The starting design is an antibody Fv, one heavy and one light variable domain, modelled against a PAS fold-3 domain-containing protein from Sphingomonas.

Target sequence: MSHVPISCSGRAMPISATRVGAWQCDLATERLLWSDGVYDLFDLPRGSPVDREMAVDLYDPDSRAEMERLRARAIRDRTGFSVDALIWSAVGVDRWIRITARVECDRGRPVRLCGSKQDVTLEHLLWGGARAVAEGRYC

Starting design: VH: EVQLVESGGGLVQPGGSLRLSCAASGFTFDKPVESWVRQAPGKGLEWVSVIMLVGLINYADSVKGRFTISRHNSKNTLYLQMNSLRAEDTAVYYCARTSGGEDVWGQGTTVTVSS VL: DIVMTQSPSFLSASVGDRVTITCRASQGIYYDLLAWYQQKPGKAPKLLIYAASNLQSGVPSRFSGSGSGTEFTLTISSLQPEDFATYYCQQAYYQGTATFGQGTKLEIK

Predicted structure:
Amino acid sequence: MSHVPISCSGRAMPISATRVGAWQCDLATERLLWSDGVYDLFDLPRGSPVDREMAVDLYDPDSRAEMERLRARAIRDRTGFSVDALIWSAVGVDRWIRITARVECDRGRPVRLCGSKQDVTLEHLLWGGARAVAEGRYC
Amino acid sequence: EVQLVESGGGLVQPGGSLRLSCAASGFTFDKPVESWVRQAPGKGLEWVSVIMLVGLINYADSVKGRFTISRHNSKNTLYLQMNSLRAEDTAVYYCARTSGGEDVWGQGTTVTVSS
Amino acid sequence: DIVMTQSPSFLSASVGDRVTITCRASQGIYYDLLAWYQQKPGKAPKLLIYAASNLQSGVPSRFSGSGSGTEFTLTISSLQPEDFATYYCQQAYYQGTATFGQGTKLEIK
Repeated sequence: MSHVPISCSGRAMPISATRVGAWQCDLATERLLWSDGVYDLFDLPRGSPVDREMAVDLYDPDSRAEMERLRARAIRDRTGFSVDALIWSAVGVDRWIRITARVECDRGRPVRLCGSKQDVTLEHLLWGGARAVAEGRYC
Repeated sequence: EVQLVESGGGLVQPGGSLRLSCAASGFTFDKPVESWVRQAPGKGLEWVSVIMLVGLINYADSVKGRFTISRHNSKNTLYLQMNSLRAEDTAVYYCARTSGGEDVWGQGTTVTVSS
Repeated sequence: DIVMTQSPSFLSASVGDRVTITCRASQGIYYDLLAWYQQKPGKAPKLLIYAASNLQSGVPSRFSGSGSGTEFTLTISSLQPEDFATYYCQQAYYQGTATFGQGTKLEIK
């Protein structure tokens, strides 16, 4: 089964053995496109049929609420965000992931979110972790 | 403290069917990761099936198409429907929650498939 | 499916000995999907180590785990009489399946 790089702002996102993955979400349909790294972060079989509602159910409720608020603001303002979120993988393993997101527009309209998700669990175990941060306009 | 208790084991002929139950008691989370693991007499542990947190289900190749895992959340009960049983399915069957540092097993229920 | 191979399959040692059991995966797995279990006759398995190196609550500190990729070890630093048992490694749900090693039976001389 071949793996195609996922584009964000016209660039292919990196795939690494450190559990970093690239993602896209179509804003009209909410269809997800995940690299293998994102499936691996959630301990889902690569290529599993995952919709957005299933994916957000794997987030700790407080992390989900913060991420959804930042997402809504980013779409409205055509900006981006970065946030650390606690997830429970599909097999119940706790992980901290760092989500980055950017809004892509077509003729000024938001059409897609894209970004990366990275395992930052070790950072949280060693250093306590990071707060939700910084937005910038992307289009 | 969560406790798991299996039931429904017994003697069955090849080609027969049996339904195992795993009742959870004590404090439980909604929709936990739960699995069935079996151990044939004198043999090692063999994973059989899992229900994951999003309801995704998977099976060992040796039981695909014959066994069905399901969960009744309102009763805190996990099931394993075993059809088309074979002699090699003879084992002690455990249900388990072993995700995220959890370590909860039942005491096991014995299934014997014999003429 | 990923095959988990333990070595040795059988080990005899004396109280106070340091014991090492190795588990090899047929392909690389993430360390946080690797667990070690202890099982005594007639009883359910007991989790010792999760995520390759994390000691489960209530497990004595003489148990430790290490490894990554395809090679993992369980070490008992000073063997006690209650440690005779069969030990299993498990890869837990990498790509949707789980696999136990074949087991290592540890007997006390």

Residues are numbered sequentially along each chain, not by an antibody scheme. Every structure and outcome here comes from computer prediction, with no assay behind it.

The Fv gathers around a target loop made of Ala90 and Val91. Heavy Val33, heavy Met52 and light Tyr93 all lie against Val91, while heavy Leu53 and Gly100 form backbone hydrogen bonds with target Ala90 and Gly92, respectively. Nearby, heavy Val54 rests on the target's helical Met54 and Leu58, and heavy Leu56 on its Pro45. The light chain's side is more polar: Tyr30 hydrogen-bonds to target Asp40, and Asp32 forms salt bridges with target Arg19 and Arg95, though it also sits near the like-charged Asp119. Each design below is compared with the baseline, the best design up to that point.

What happens with heavy M52G and light Y31Q together?

Prediction: The pair is disfavored by the calculation. In the baseline, heavy Met52 covers target Ala90 and Val91, whereas light Tyr31 only grazes target Arg19. The new design has no reliable pose, so its contacts are unknown. Glycine removes a whole nonpolar side chain from the middle of the site, making it the likelier cause, though the swaps are not separated. Both are dropped.

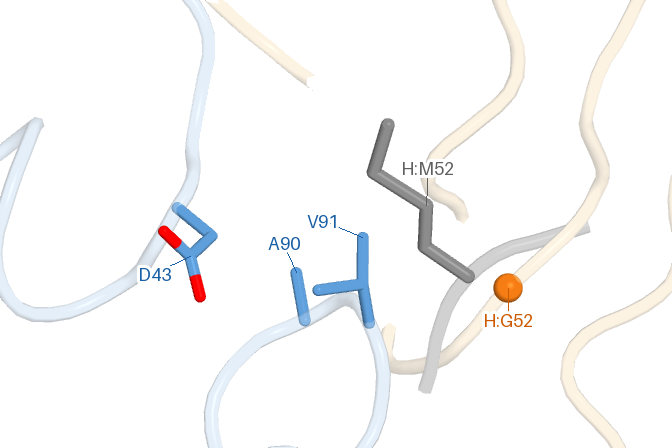
Heavy M52G, with the old side chain in gray, the new residue in orange, and target Asp43, Ala90 and Val91 in blue. Throughout, dashed lines are the polar contacts of just the one model drawn; the text follows the consensus of the predictions, so the two can differ.

How does the complex respond to heavy D30K with light Y93F?

Prediction: Computed binding goes up. Heavy Asp30, in CDR-H1, has no lasting contact with the target, but lysine there lies against target Trp88, a flat ring that suits its long hydrocarbon stem. Light Phe93, in CDR-L3, keeps the tyrosine's contact with target Val91, a nonpolar partner that has no use for a hydroxyl. The gain comes despite losing the hydrogen bond from light Tyr30 to target Asp40. Either swap could be responsible, and both enter the baseline.

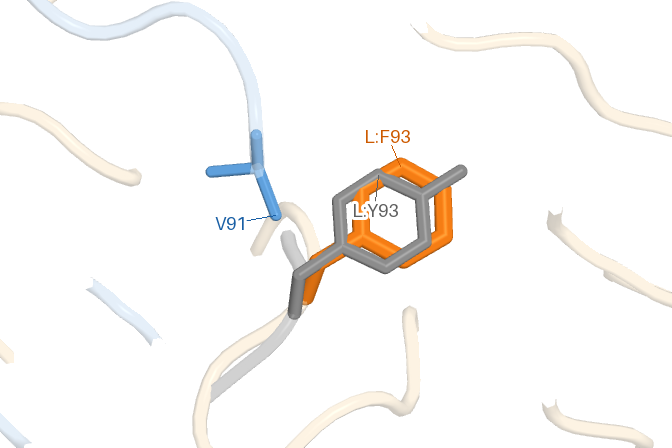
Light Y93F beside target Val91.

What does heavy L56N do?

Prediction: It is predicted to impair binding severely. In the current baseline, this CDR-H2 leucine only brushes target Leu44 and Ser48, yet with asparagine the model cannot place the Fv with confidence. Such faint contacts hardly explain so large an effect. Perhaps a polar amide suits this nonpolar neighborhood poorly, or leucine helps shape its own loop. Leucine stays.

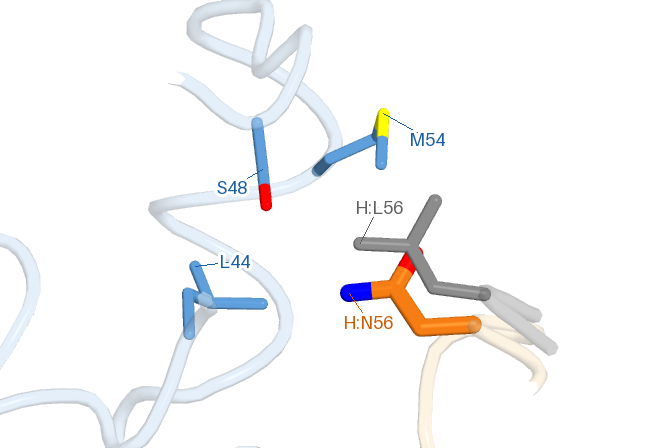
Heavy L56N, overlaid on the baseline pose, with target Leu44, Ser48 and Met54.

And heavy L53F combined with heavy T98S?

Prediction: This design is strongly disfavored by the calculation. Heavy Leu53 fits against target Leu58 and Ala90 and makes the backbone hydrogen bond to Ala90, while heavy Thr98 has no regular partner on the target. No dependable pose emerges after the swaps. A rigid phenyl ring may fit badly where leucine sits, although serine could also unsettle CDR-H3 from within. Neither swap is kept.

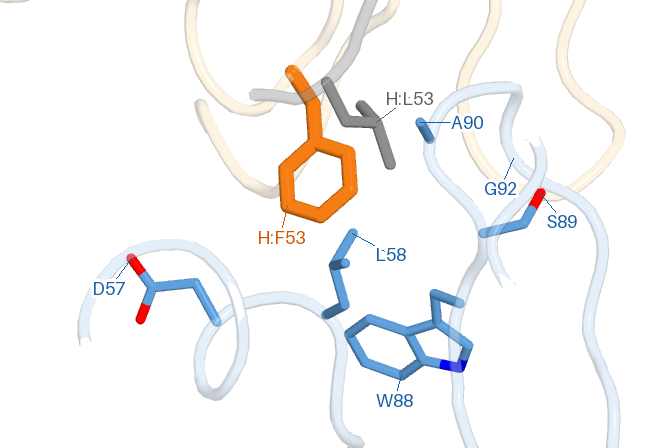
Heavy L53F among target Asp57, Leu58, Trp88, Ser89, Ala90 and Gly92.

What about heavy M52I on its own?

Prediction: The Fv is predicted to bind far more weakly, and its pose becomes uncertain. The baseline's heavy Met52 now touches target Pro45 as well as Ala90 and Val91. Isoleucine is also hydrophobic, but it is shorter and branches next to the backbone. The inference is that this spot needs methionine's reach and flexibility, which would fit the earlier glycine result too. Methionine remains.

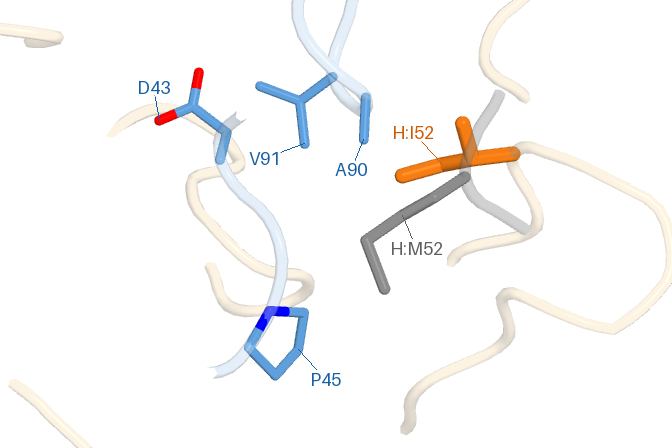
Heavy M52I, placed on the baseline pose, with target Asp43, Pro45, Ala90 and Val91.

Where do light F93V and light Q95V lead?

Prediction: Computed binding goes down sharply. Before the swaps, light Phe93 presses on target Val91, and light Gln95 lies along target Arg46 and hydrogen-bonds to its backbone. Valine offers much less surface than the ring and has no side-chain group to replace the amide. The model finds no convincing arrangement, and either loss could be to blame. The baseline is unchanged.

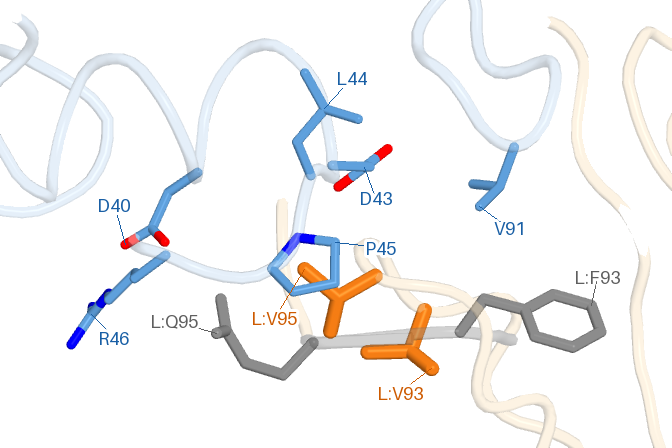
Light Q95V and F93V, overlaid on the baseline pose, with target Asp40, Asp43, Leu44, Pro45, Arg46 and Val91.

What is the effect of light F93D alone?

Prediction: The swap is predicted to destabilize the complex greatly, leaving no trustworthy pose. It trades the ring on target Val91 for a small, charged side chain that is costly to bury against hydrocarbon. Tyrosine and phenylalanine both hold this contact, while the valine and aspartate designs fare badly, suggesting that the position prefers an aromatic ring. Phenylalanine stays.

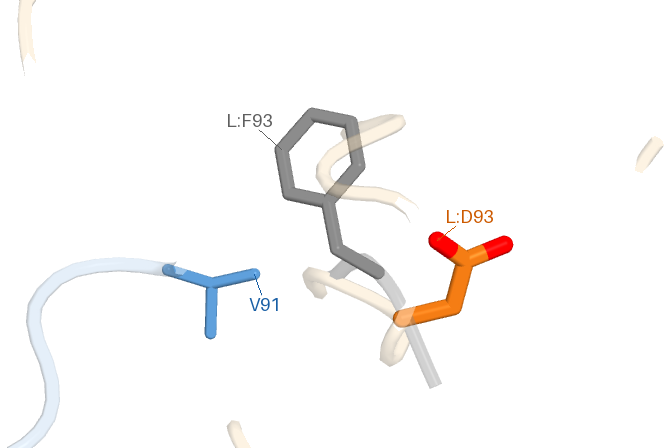
Light F93D next to target Val91.

How do heavy M52F and light Q95W fare as a pair?

Prediction: They are heavily disfavored by the calculation. Bulky rings replace two flexible side chains: the methionine spanning target Pro45, Ala90 and Val91, and the glutamine bonded to the backbone of target Arg46. With no settled pose to inspect, crowding is only a guess, and it could arise at either position. Both swaps are discarded.

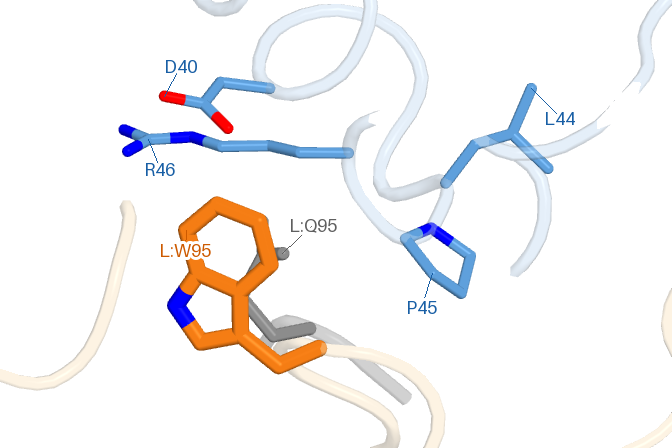
Light Q95W with target Asp40, Leu44, Pro45 and Arg46.

What follows from light G96A?

Prediction: The design is predicted to bind more weakly. Light Gly96, in CDR-L3, just skims target Pro45, and alanine makes fuller contact with it. Heavy Leu56 also settles onto Pro45, and heavy Ser99 gains a hydrogen bond to the backbone of target Val91. These added contacts do not explain the decline. The loop may need a backbone shape that glycine adopts more easily, so the baseline keeps it.

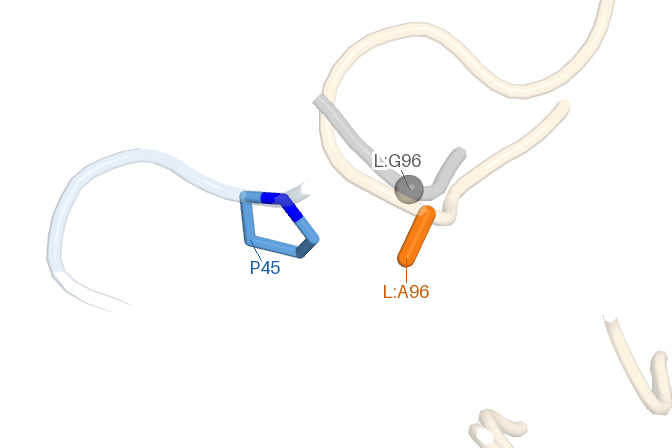
Light G96A beside target Pro45.

What happens when heavy V54A joins heavy L56I?

Prediction: Together they are predicted to impair binding. Heavy Val54 touches both Met54 and Leu58 on the target, but the shorter alanine reaches only Met54. Heavy Ile56 meanwhile sits more firmly on target Leu44 than the leucine does. Thinner coverage of the hydrophobic helical patch plausibly outweighs that gain, although neither swap is tested alone. Neither is carried forward.

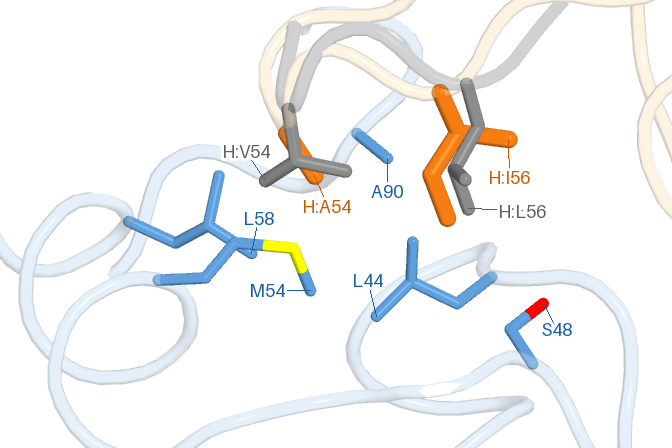
Heavy V54A and L56I with target Leu44, Ser48, Met54, Leu58 and Ala90.

What does light G96F change?

Prediction: Computed binding goes down steeply. A large ring replaces the glycine that skims target Pro45, and the Fv no longer finds a well-defined position. Since alanine costs something and phenylalanine costs more, tight space or a glycine-dependent turn would fit both results. Glycine is retained.

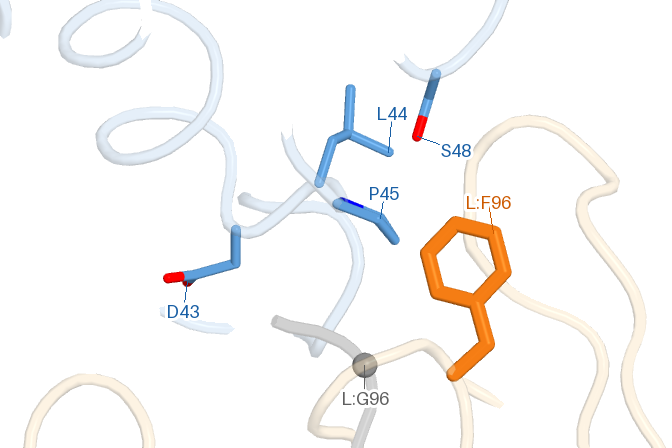
Light G96F near target Asp43, Leu44, Pro45 and Ser48.

How does the calculation treat heavy G101R?

Prediction: This swap is predicted to stabilize the complex. Neither glycine nor arginine at this CDR-H3 position makes a persistent contact with the target, but light Tyr30 regains its hydrogen bond to target Asp40. The effect therefore looks indirect, perhaps through a stiffer loop or a shift in overall charge. Arginine joins the baseline.

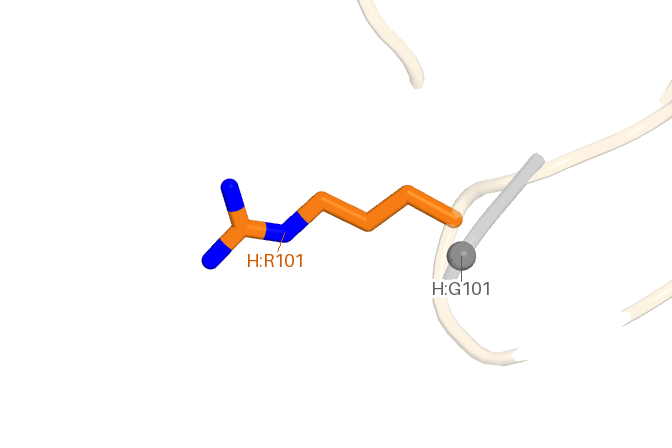
Heavy G101R, with no target residue close enough to be drawn.

What comes of light L34F?

Prediction: It is predicted to improve binding. This CDR-L1 position has no stable contact with the target as either leucine or phenylalanine. Elsewhere, light Tyr94 gains a hydrogen bond to target Arg46, while light Leu33 loses its packing against target Asp43. The larger ring may reposition the light-chain loops from behind. Phenylalanine is carried forward.

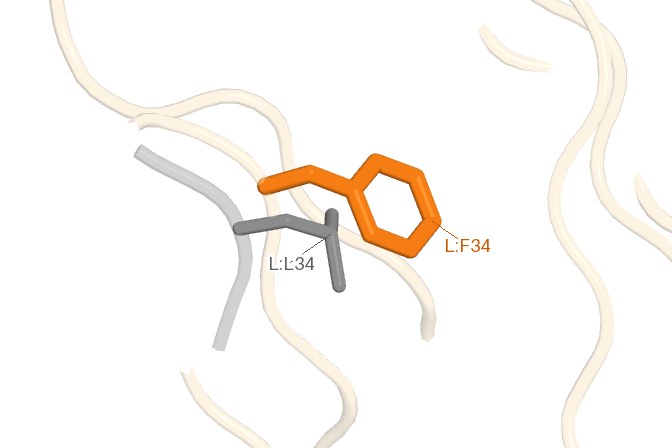
Light L34F, with no target residue near enough to appear.

What about heavy L53R with light L33W?

Prediction: The combination is disfavored by the calculation. Heavy Arg53 keeps leucine's contacts with target Trp88 and Ala90, including the backbone hydrogen bond, and adds hydrogen bonds to the backbones of target Asp57 and Ser89. However, it gives up target Leu58. Light Trp33 hydrogen-bonds to target Asp43, which the leucine only grazes, but two other hydrogen bonds vanish: light Tyr94 to target Arg46, and light Gln95 to target Asp40. The new polar contacts apparently fail to repay these losses, and the blame cannot be divided between the swaps. Both are dropped.

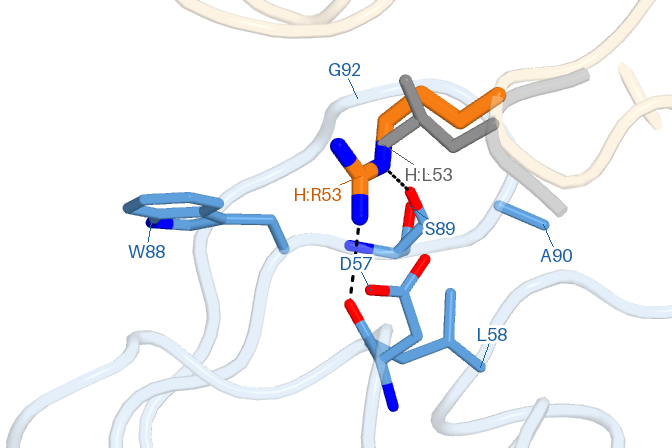
Heavy L53R among target Asp57, Leu58, Trp88, Ser89, Ala90 and Gly92.

The best design overall carries heavy D30K and G101R with light L34F and Y93F. It is predicted to bind far more tightly than the starting design, with a confidently modelled interface in which heavy Lys30 also forms a salt bridge with target Asp94.

Final design: VH: EVQLVESGGGLVQPGGSLRLSCAASGFTFKKPVESWVRQAPGKGLEWVSVIMLVGLINYADSVKGRFTISRHNSKNTLYLQMNSLRAEDTAVYYCARTSGREDVWGQGTTVTVSS VL: DIVMTQSPSFLSASVGDRVTITCRASQGIYYDLFAWYQQKPGKAPKLLIYAASNLQSGVPSRFSGSGSGTEFTLTISSLQPEDFATYYCQQAFYQGTATFGQGTKLEIK

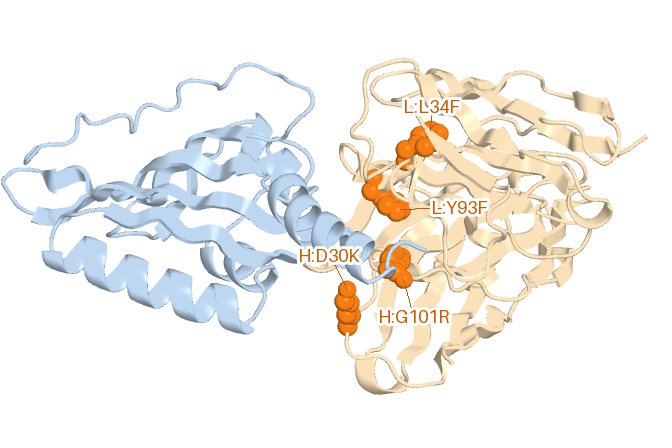
The whole final complex, with the target in pale blue, the binder in pale orange and the side chains that differ from the start as orange spheres.

The predictions favor a closely fitted hydrophobic core around target Ala90 and Val91: valine at heavy 33, flexible methionine at heavy 52 and an aromatic ring at light 93. Heavy Leu53 and Val54 extend it onto the target's Leu58 and Met54, and heavy Leu53 and Gly100 anchor it through backbone hydrogen bonds.

Around that core, the favored design matches the target's polar groups. Heavy Lys30 meets Trp88 and Asp94, light Asp32 meets Arg19 and Arg95, and light Tyr30, Tyr94 and Gln95 supply hydrogen bonds to Asp40 and Arg46. Arginine at heavy 101 and phenylalanine at light 34 appear to help indirectly.

The calculations argue against isoleucine at heavy 52, aspartate at light 93, asparagine at heavy 56 and adding a side chain at light 96. Paired swaps also suggest caution about shrinking or enlarging core residues, losing contact with target Leu58, or replacing light Gln95. On this target, predicted binding seems to depend more on fit than on simply adding contacts.